A nanobody against an AMP-binding enzyme C-terminal domain-containing protein

The target is the AMP-binding enzyme C-terminal domain-containing protein, from Bacteria.

Target sequence: MIIRGGENLFPTEIENVLLEHPSVAEVAVVGLPDDKWGEIVACFARSEPGKSVDREVLHAYCREHLSPQKTPQVWCQVDTFPLTGSGKIQKFALRDGYLAGKYPKL

Starting nanobody sequence: QVQLQESGGGLVQAGGSLRLSCAASGSISSIYRTTWYRQAPGKQREWVATMYSIGIIFYASSVEGRFTLSRDNAKNTVYLQMNSLKPEDTAVYYCNLEIEDDSYWGQGTQVTVSS

Predicted starting complex, target first:
């Protein structure tokens, strides 16, 4: 759950929309700290082989299917997601890596 | 496993003050987010305030200027200082922590503000 300006947002809703896009192989939606909103919506994406993810394309895609506050404000490329022993994406590790400058922005 | 204990609730006259505590125990890693909610009888749970690990704090408009969040990292405790209390602040107050990718809730503490 992401809390943006006091509003609860749910990453699964946003992830399901993005996974329907043919260029997206894998995605994680994460809350990032923000001095204006408390948290903002961020998308970490891996492209399908032979395709690329484009920030403007994916942003427009979200704006067609989601309300504005649910549309990611931050877009990052990830080749290898941090996983638990059970294979779940560690979203806190994505956040910590982002704050440390680990992930290229789209 | 993490356990939360809220405390500091009670009966207070309008205009008075209370300080709520939310103490975390167990295997505590970095606390990313602390949120206080409240629920009055017959009403839905209401968001009160959120503190993020980077120190940014947001308040509901109904409590802004009267309530203050703070934390003591050495004690794994978050405080909600409630000043200028009003009868409409009467509720059970709940603490919620996000630690890594897990969410934890306390049992709640009753705050009653008499006129």
């Amino acid at each position: 759950m992401i809390i943006r300006g006091g509003e609860n947002l749910f990453p699964t809703e946003i992830e399901n929309v993005l996974l329907e896009h043919p260029s997206v192989a894998e995605v994680a939606v994460v809350g990032l700290p923000d001095d204006k909103w408390g948290e903002i919506v961020a998308c970490f994406a891996r492209s399908e082989p032979g395709k690329s993810v484009d920030r403007e394309v994916l942003h427009a895609y979200c704006r067609e299917h989601l309300s504005p506050q649910k549309t990611p404000q931050v877009w990052c490329q990830v080749d290898t997601f941090p996983l638990t022993g059970s294979g779940k994406i560690q979203k806190f590790a994505l956040r910590d890596g982002y704050l440390a400058g680990k992930y290229p922005k789209l | 496993q993490v356990q939360l204990q809220e405390s500091g609730g009670g009966l207070v006259q309008a205009g008075g003050s209370l300080r709520l505590s939310c103490a975390a125990s167990g295997s505590i890693s970095s606390i990313y987010r602390t949120t206080w909610y409240r629920q009055a009888p017959g009403k839905q749970r209401e968001w009160v305030a959120t503190m993020y690990s980077i120190g940014i704090i947001f308040y509901a408009s109904s409590v802004e200027g009267r309530f203050t969040l703070s934390r003591d990292n050495a004690k794994n405790t978050v405080y909600l200082q409630m000043n200028s209390l009003k009868p409409e602040d009467t509720a059970v107050y709940y603490c919620n922590l996000e630690i890594e990718d897990d969410s934890y809730w306390g049992q709640g503490t009753q705050v009653t503000v008499s006129s």

The structures and binding effects described here were all computed, and none was measured. Residues are numbered sequentially along each chain as shown.

The first variant carried the mutation Tyr52Phe, in CDR2. In the starting design, which served as the first template, Tyr52 hydrogen-bonded through its side chain to the backbone of the target's Ile3 and lay against the target's Gly38 and Glu39. The effect of Tyr52Phe on binding, judged against the template, was predicted to be a large reduction. No reliable placement of the variant was obtained, so its contacts are unknown. Phenylalanine keeps the ring but lacks the hydroxyl, so loss of the hydrogen bond is the likely cause. The template was kept.

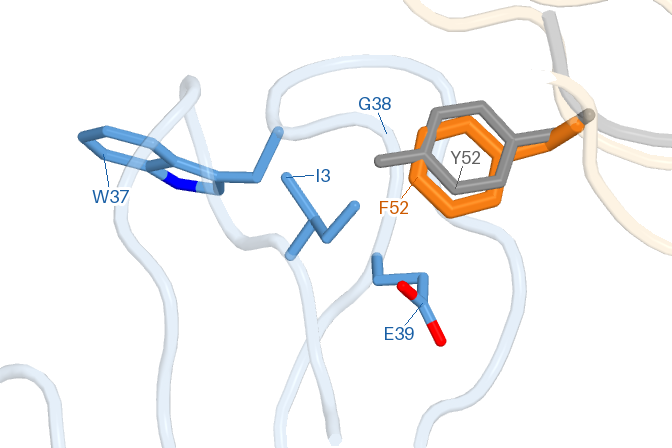
Tyr52Phe laid onto the earlier design's pose, with the old side chain in gray, the new one in orange and target residues Ile3, Trp37, Gly38 and Glu39 in blue. Here and below, any dashes link polar atoms that lie close in one sampled model; the text goes by what most predictions agree on, which may be fewer bonds.

The next variant carried Phe58Lys, also in CDR2. Phe58 had rested on Lys36, Trp37 and Gly38 of the target. Phe58Lys was predicted to render the binder more potent at binding the target, and it became the new template. The lysine side chain hydrogen-bonded to the backbone of the target's Asp35 and Lys36 and touched Gly38, while the binder's Ile56 gained contacts with the target's Pro33 and Asp34. A plausible reason is that lysine can hydrogen-bond to exposed backbone where phenylalanine cannot.

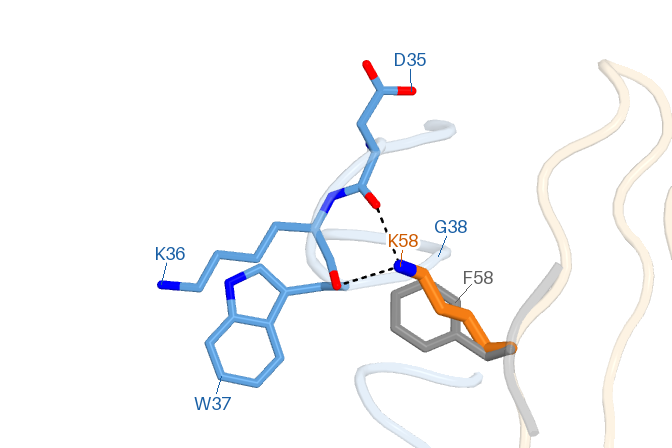
Phe58Lys beside target residues Asp35, Lys36, Trp37 and Gly38.

Tyr32Asp came next, in CDR1. Tyr32 hydrogen-bonded to the target's Glu39 and lay against both Glu39 and Arg95. With Tyr32Asp in place, the target was predicted to be engaged far worse than by the template, which was retained. The modelled pose was too uncertain to show what aspartate touched. Placing a negative charge where the partner is the acidic Glu39 probably caused repulsion.

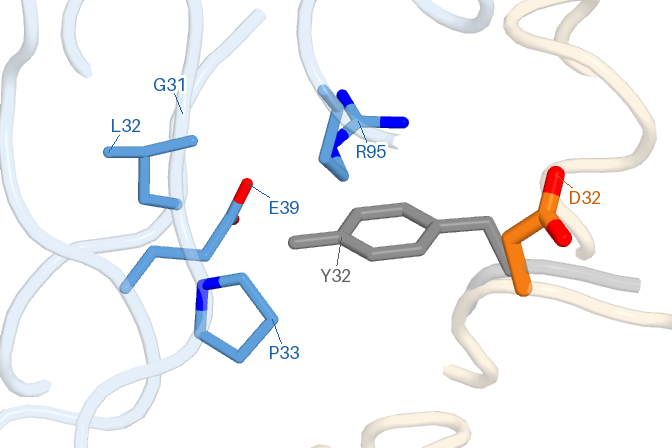
Tyr32Asp laid onto the earlier design's pose, near target residues Gly31, Leu32, Pro33, Glu39 and Arg95.

The same CDR1 residue was then changed by Tyr32Glu, again replacing the side chain that bonded to the target's Glu39 and covered part of Arg95. What Tyr32Glu produced, where the target was concerned, was much weaker predicted binding, and the template did not change. Once more there was no dependable pose from which to read new contacts. Glutamate is longer than aspartate but carries the same charge, so repulsion from Glu39 remains a reasonable explanation.

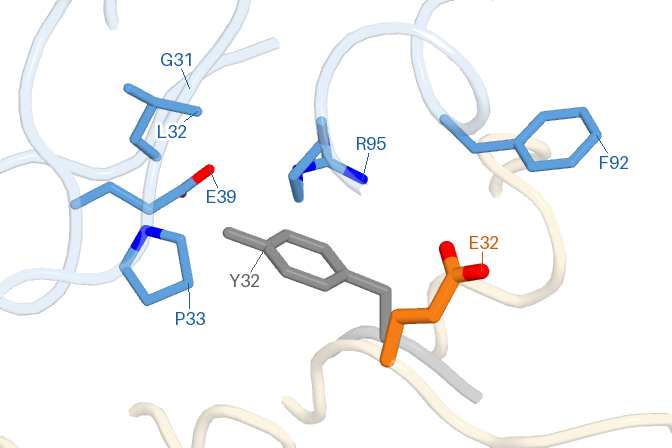
Tyr32Glu laid onto the earlier design's pose, near target residues Gly31, Leu32, Pro33, Glu39, Phe92 and Arg95.

The following variant carried Ile54Trp, in CDR2. Ile54 had made contact with the target's Pro33. Ile54Trp was flagged as probably tighter than the template by prediction, and it was carried forward as the new one. Trp54 covered Pro33 and also reached Glu39, although Ile56 lost its contacts with Pro33 and Asp34, and Lys58 its contact with Gly38. The larger aromatic surface probably more than repaid those losses.

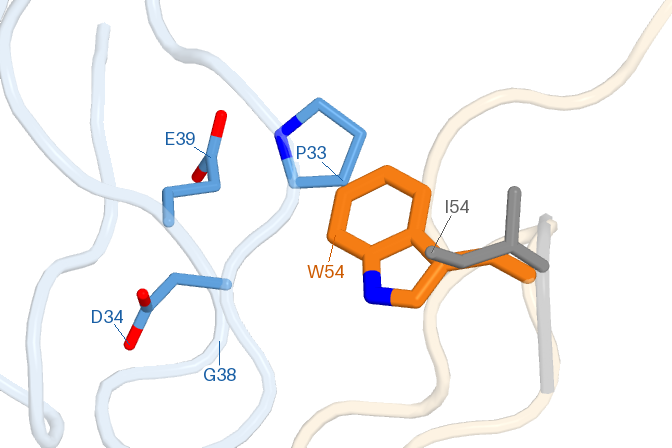
Ile54Trp beside target residues Pro33, Asp34, Gly38 and Glu39.

Tyr32Leu returned to CDR1, where Tyr32 still bonded to the target's Glu39 and lay against Glu39 and Arg95. The effect of Tyr32Leu on binding, judged against the template, was predicted to be a large reduction, so the mutation was dropped. Leu32 touched only Arg95. Elsewhere, Lys58 regained Gly38, but the binder's Asp101 lost its packing against the target's Phe92. Leucine brings no charge, but it cannot form the hydrogen bond to Glu39, which may account for the result.

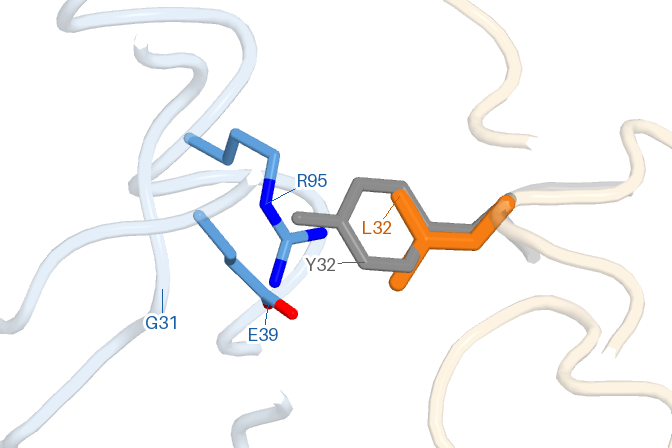
Tyr32Leu beside target residues Gly31, Glu39 and Arg95.

Lys58Glu altered the CDR2 lysine that hydrogen-bonded to the backbone of the target's Asp35 and Lys36. Lys58Glu was predicted to render the binder less potent at binding the target, and the template stood. Glu58 came only loosely near the target's Gly5, Gly6, Lys36, Trp37 and Gly38. The loss of both backbone hydrogen bonds is the likeliest reason.

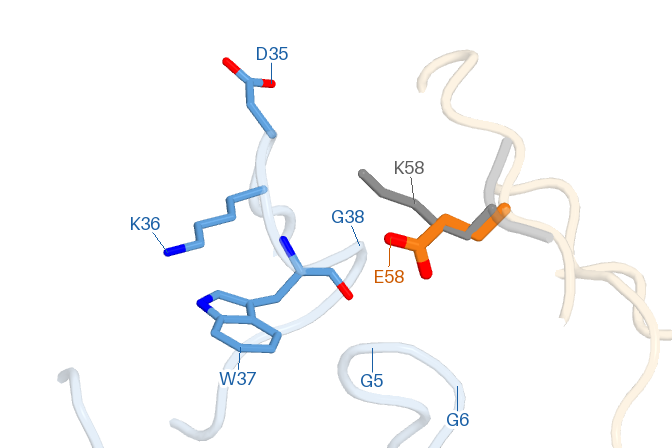
Lys58Glu beside target residues Gly5, Gly6, Asp35, Lys36, Trp37 and Gly38.

Trp54Ala was next. In the template, Trp54 of CDR2 lay against the target's Pro33 and Glu39. With Trp54Ala in place, the target was predicted to be engaged far worse than by the template, which remained in use. The variant could not be placed with any assurance, leaving its contacts unresolved. Alanine is probably too small to fill the space that tryptophan occupied.

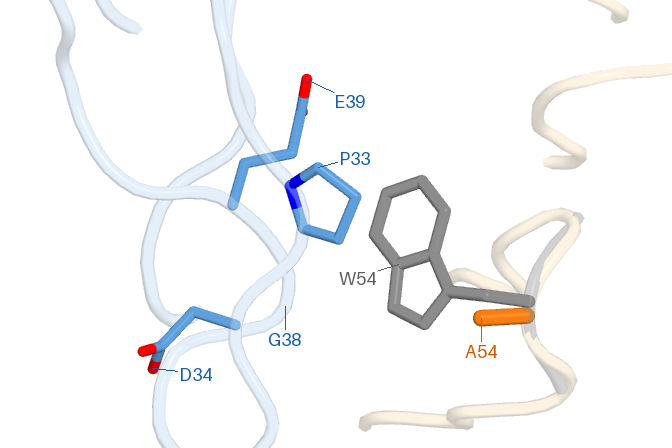
Trp54Ala laid onto the earlier design's pose, near target residues Pro33, Asp34, Gly38 and Glu39.

Asp101Thr moved to CDR3. Asp101 hydrogen-bonded through its side chain to the backbone of the target's Lys91 and Phe92 and packed against both residues. What Asp101Thr produced, where the target was concerned, was weaker predicted binding, and the template was unchanged. Thr101 held no lasting contact with the target. New interactions appeared elsewhere: Tyr32 hydrogen-bonded to the target's Arg95, Trp47 touched Gly5, and Trp54 bonded to the backbone of Gly38. These presumably did not make up for the lost CDR3 anchor.

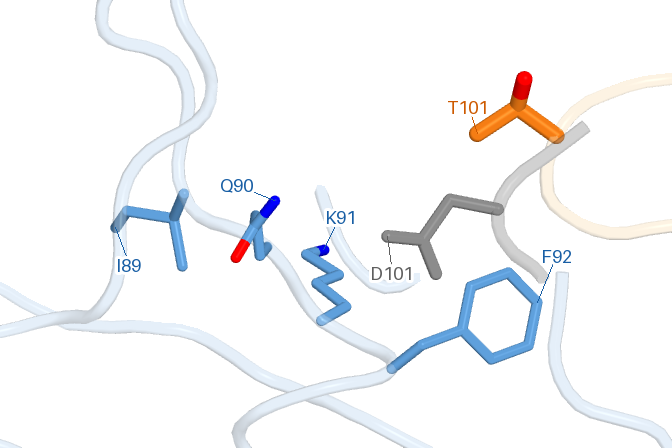
Asp101Thr beside target residues Ile89, Gln90, Lys91 and Phe92.

Thr50Asp affected a CDR2 residue that sat only lightly against the target's Ile3. Thr50Asp was flagged as probably much looser than the template by prediction, and it was not adopted. Asp50 had the same slight contact with Ile3. Tyr52 gained a hydrogen bond to the target's Glu39 and Lys58 gained packing on Gly38, while Trp54 lost Glu39. These contacts do not explain so large a drop; a charge set beside greasy Ile3 may be part of it.

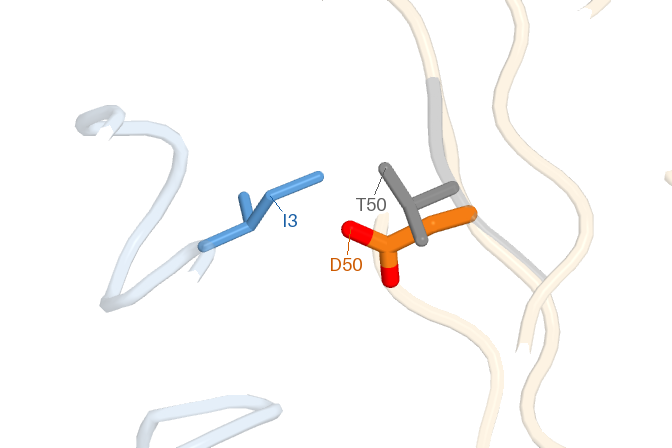
Thr50Asp beside target residue Ile3.

Tyr52Asp changed the CDR2 tyrosine that bonded to the backbone of the target's Ile3 and packed on Gly38 and Glu39. The effect of Tyr52Asp on binding, judged against the template, was predicted to be a large reduction, and the template carried on. No trustworthy pose emerged. Aspartate lacks the aromatic ring and adds a negative charge near Glu39, an unfavorable exchange on general grounds.

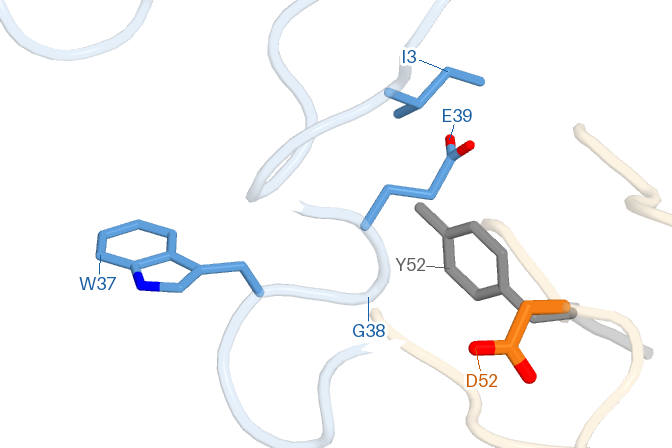
Tyr52Asp laid onto the earlier design's pose, near target residues Ile3, Trp37, Gly38 and Glu39.

Ile56Phe concerned a CDR2 residue that only grazed the target's Asp35. Ile56Phe was predicted to render the binder neither more nor less potent at binding the target, and the template was kept. Phe56 packed on Asp35 and Gly38, and Lys58 touched Gly5. In exchange, Lys58 lost its hydrogen bond to the backbone of Asp35, and Trp54 its contact with Glu39. The gains and losses may simply have cancelled.

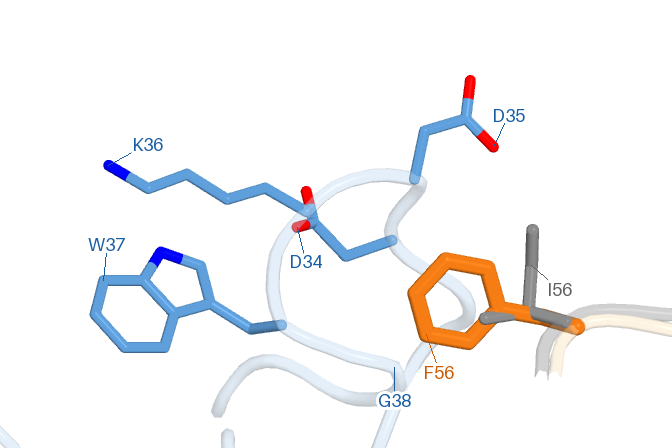
Ile56Phe beside target residues Asp34, Asp35, Lys36, Trp37 and Gly38.

Arg33Trp replaced a CDR1 arginine that hydrogen-bonded to the backbone of the target's Met1, packed on Ile3 and formed a salt bridge with Glu39. With Arg33Trp in place, the target was predicted to be engaged far worse than by the template, which was left as it was. The new contacts could not be established with confidence. Tryptophan has no positive charge, so it could not have kept the salt bridge.

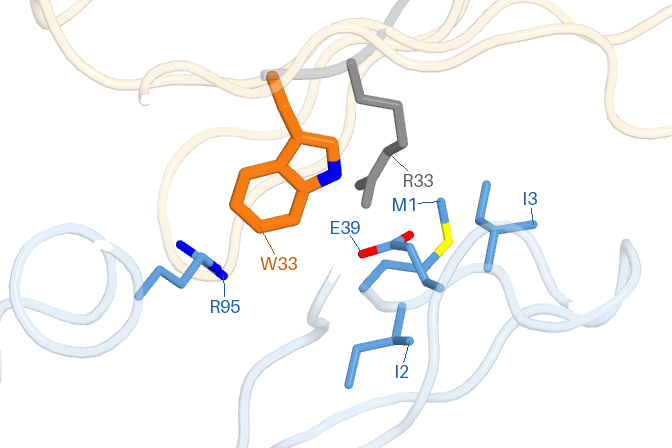
Arg33Trp beside target residues Met1, Ile2, Ile3, Glu39 and Arg95.

Trp54Phe revisited the CDR2 tryptophan lying against the target's Pro33 and Glu39. What Trp54Phe produced, where the target was concerned, was essentially unaltered predicted binding, and Trp54 stayed in the template. Phe54 kept Pro33 but not Glu39, while Lys58 gained packing on Gly38. An aromatic ring against Pro33 may be enough here.

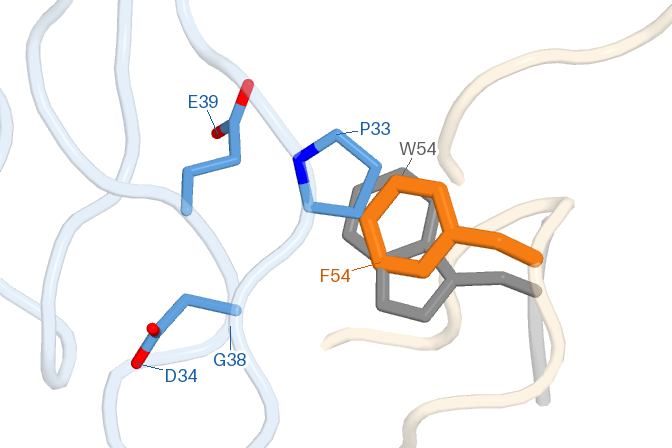
Trp54Phe beside target residues Pro33, Asp34, Gly38 and Glu39.

Tyr52Gly removed the whole side chain that had bonded to the backbone of the target's Ile3 and covered Gly38 and Glu39. Tyr52Gly was flagged as probably far looser than the template by prediction, and it was set aside. Its pose was not reliable enough to interpret. With no side chain, glycine can supply neither the hydrogen bond nor the packing.

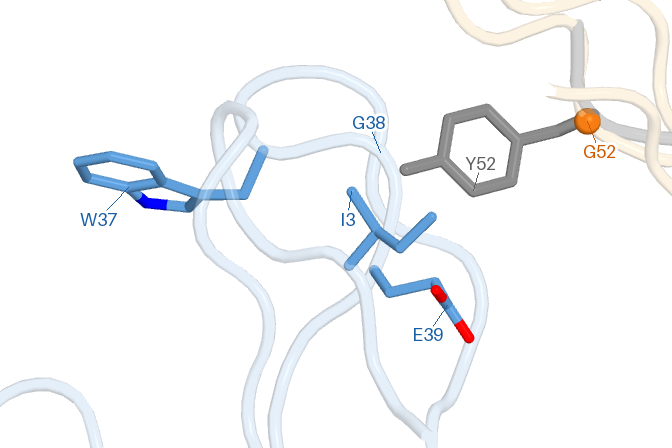
Tyr52Gly laid onto the earlier design's pose, near target residues Ile3, Trp37, Gly38 and Glu39.

Tyr52Glu was tried at the same CDR2 position, against the same tyrosine contacts with the target's Ile3, Gly38 and Glu39. The effect of Tyr52Glu on binding, judged against the template, was predicted to be a large reduction, and the template persisted. The model again settled on no clear pose. Glutamate is fairly long but not aromatic, and its charge probably sits badly near Glu39.

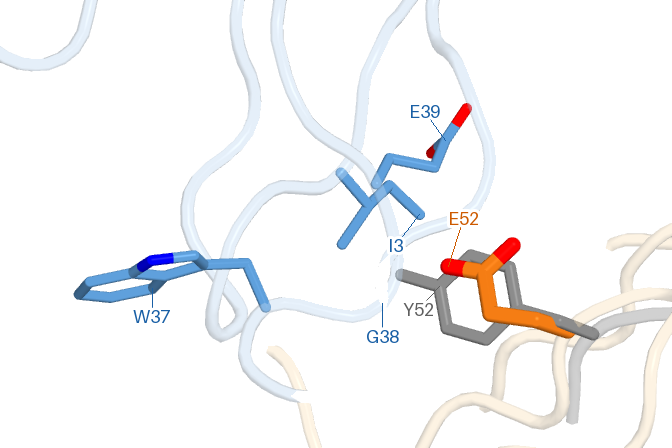
Tyr52Glu laid onto the earlier design's pose, near target residues Ile3, Trp37, Gly38 and Glu39.

Arg33Gln changed the CDR1 arginine that bonded to the backbone of the target's Met1, packed on Ile3 and paired with Glu39. Arg33Gln was predicted to render the binder far less potent at binding the target, so Arg33 was retained. Gln33 stayed only loosely near Met1, Ile3 and Glu39. Tyr32 gained a hydrogen bond to the target's Arg95, Trp54 one to the backbone of Gly38, and Ile56 packed on Asp35. Glutamine is polar but uncharged, so loss of the salt bridge probably outweighed these gains.

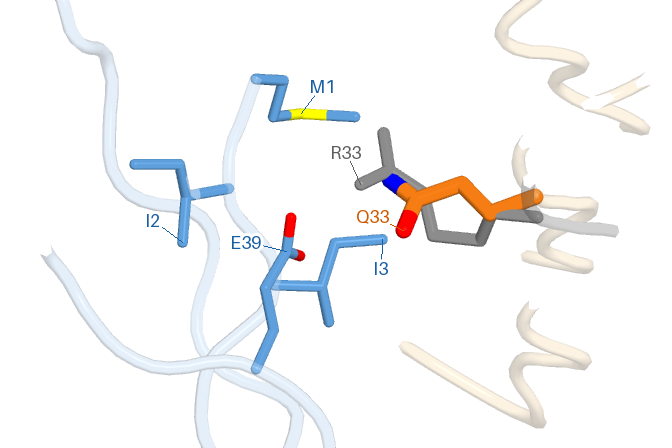
Arg33Gln beside target residues Met1, Ile2, Ile3 and Glu39.

Lys58Phe restored the original CDR2 phenylalanine, now alongside Trp54, in place of the lysine bonded to the backbone of the target's Asp35 and Lys36. With Lys58Phe in place, the target was predicted to be engaged worse than by the template, which kept its lysine. Phe58 packed on Lys36, Trp37 and Gly38, and Trp54 lost Glu39. Ring packing apparently did not compensate for the missing backbone hydrogen bonds.

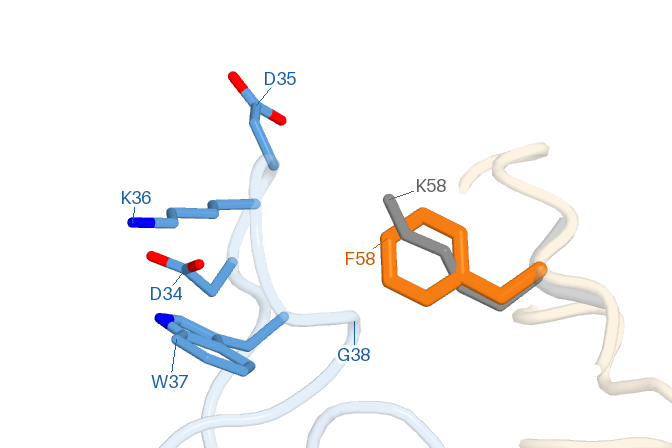
Lys58Phe beside target residues Asp34, Asp35, Lys36, Trp37 and Gly38.

Ile56Val trimmed the CDR2 residue that grazed the target's Asp35. What Ile56Val produced, where the target was concerned, was roughly unaltered predicted binding, and the template was not replaced. Val56 passed lightly by Asp34, Asp35 and Gly38, and Tyr32 gained a hydrogen bond to Arg95. So small a change in size, at a residue with so little contact, would be expected to matter little.

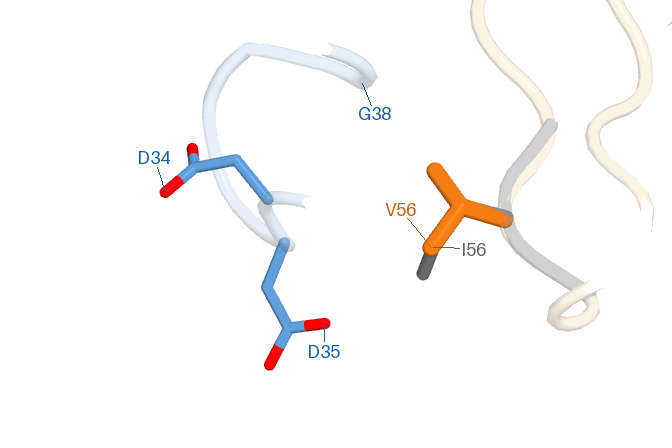
Ile56Val beside target residues Asp34, Asp35 and Gly38.

The best design overall was therefore the starting nanobody with Phe58Lys and Ile54Trp, predicted to bind far better than the original.

Final nanobody sequence: QVQLQESGGGLVQAGGSLRLSCAASGSISSIYRTTWYRQAPGKQREWVATMYSWGIIKYASSVEGRFTLSRDNAKNTVYLQMNSLKPEDTAVYYCNLEIEDDSYWGQGTQVTVSS

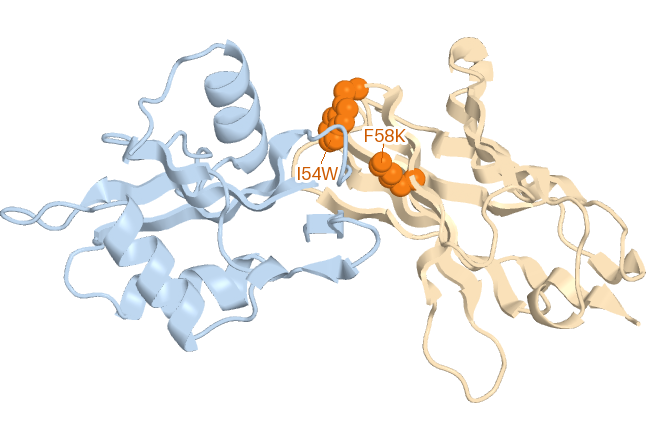
The whole final complex, with the target in pale blue, the binder in pale orange and the side chains that differ from the start, Trp54 and Lys58, as orange spheres.

The predictions favor a binder that meets this target with a few exacting side chains. Position 52 calls for tyrosine: phenylalanine, aspartate, glutamate and glycine were all predicted to be much worse, which points to a need for ring and hydroxyl together. Position 32 also favors tyrosine, facing the target's Glu39 and Arg95; acids and leucine fared badly there. Position 33 wants arginine, whose charge can pair with Glu39, since neither glutamine nor tryptophan sufficed. Position 58 favors lysine, able to bond to the backbone of Asp35 and Lys36, over phenylalanine or glutamate. Position 54 wants a large aromatic side chain against Pro33: tryptophan and phenylalanine were about equal, isoleucine was weaker and alanine much weaker. At position 101, aspartate served better than threonine, the only alternative tried. Position 56 tolerated isoleucine, valine and phenylalanine alike, so it offers little leverage. What to avoid, above all, is added negative charge facing Glu39 or Ile3, though the case at position 50 rests on a single variant whose contacts explain little.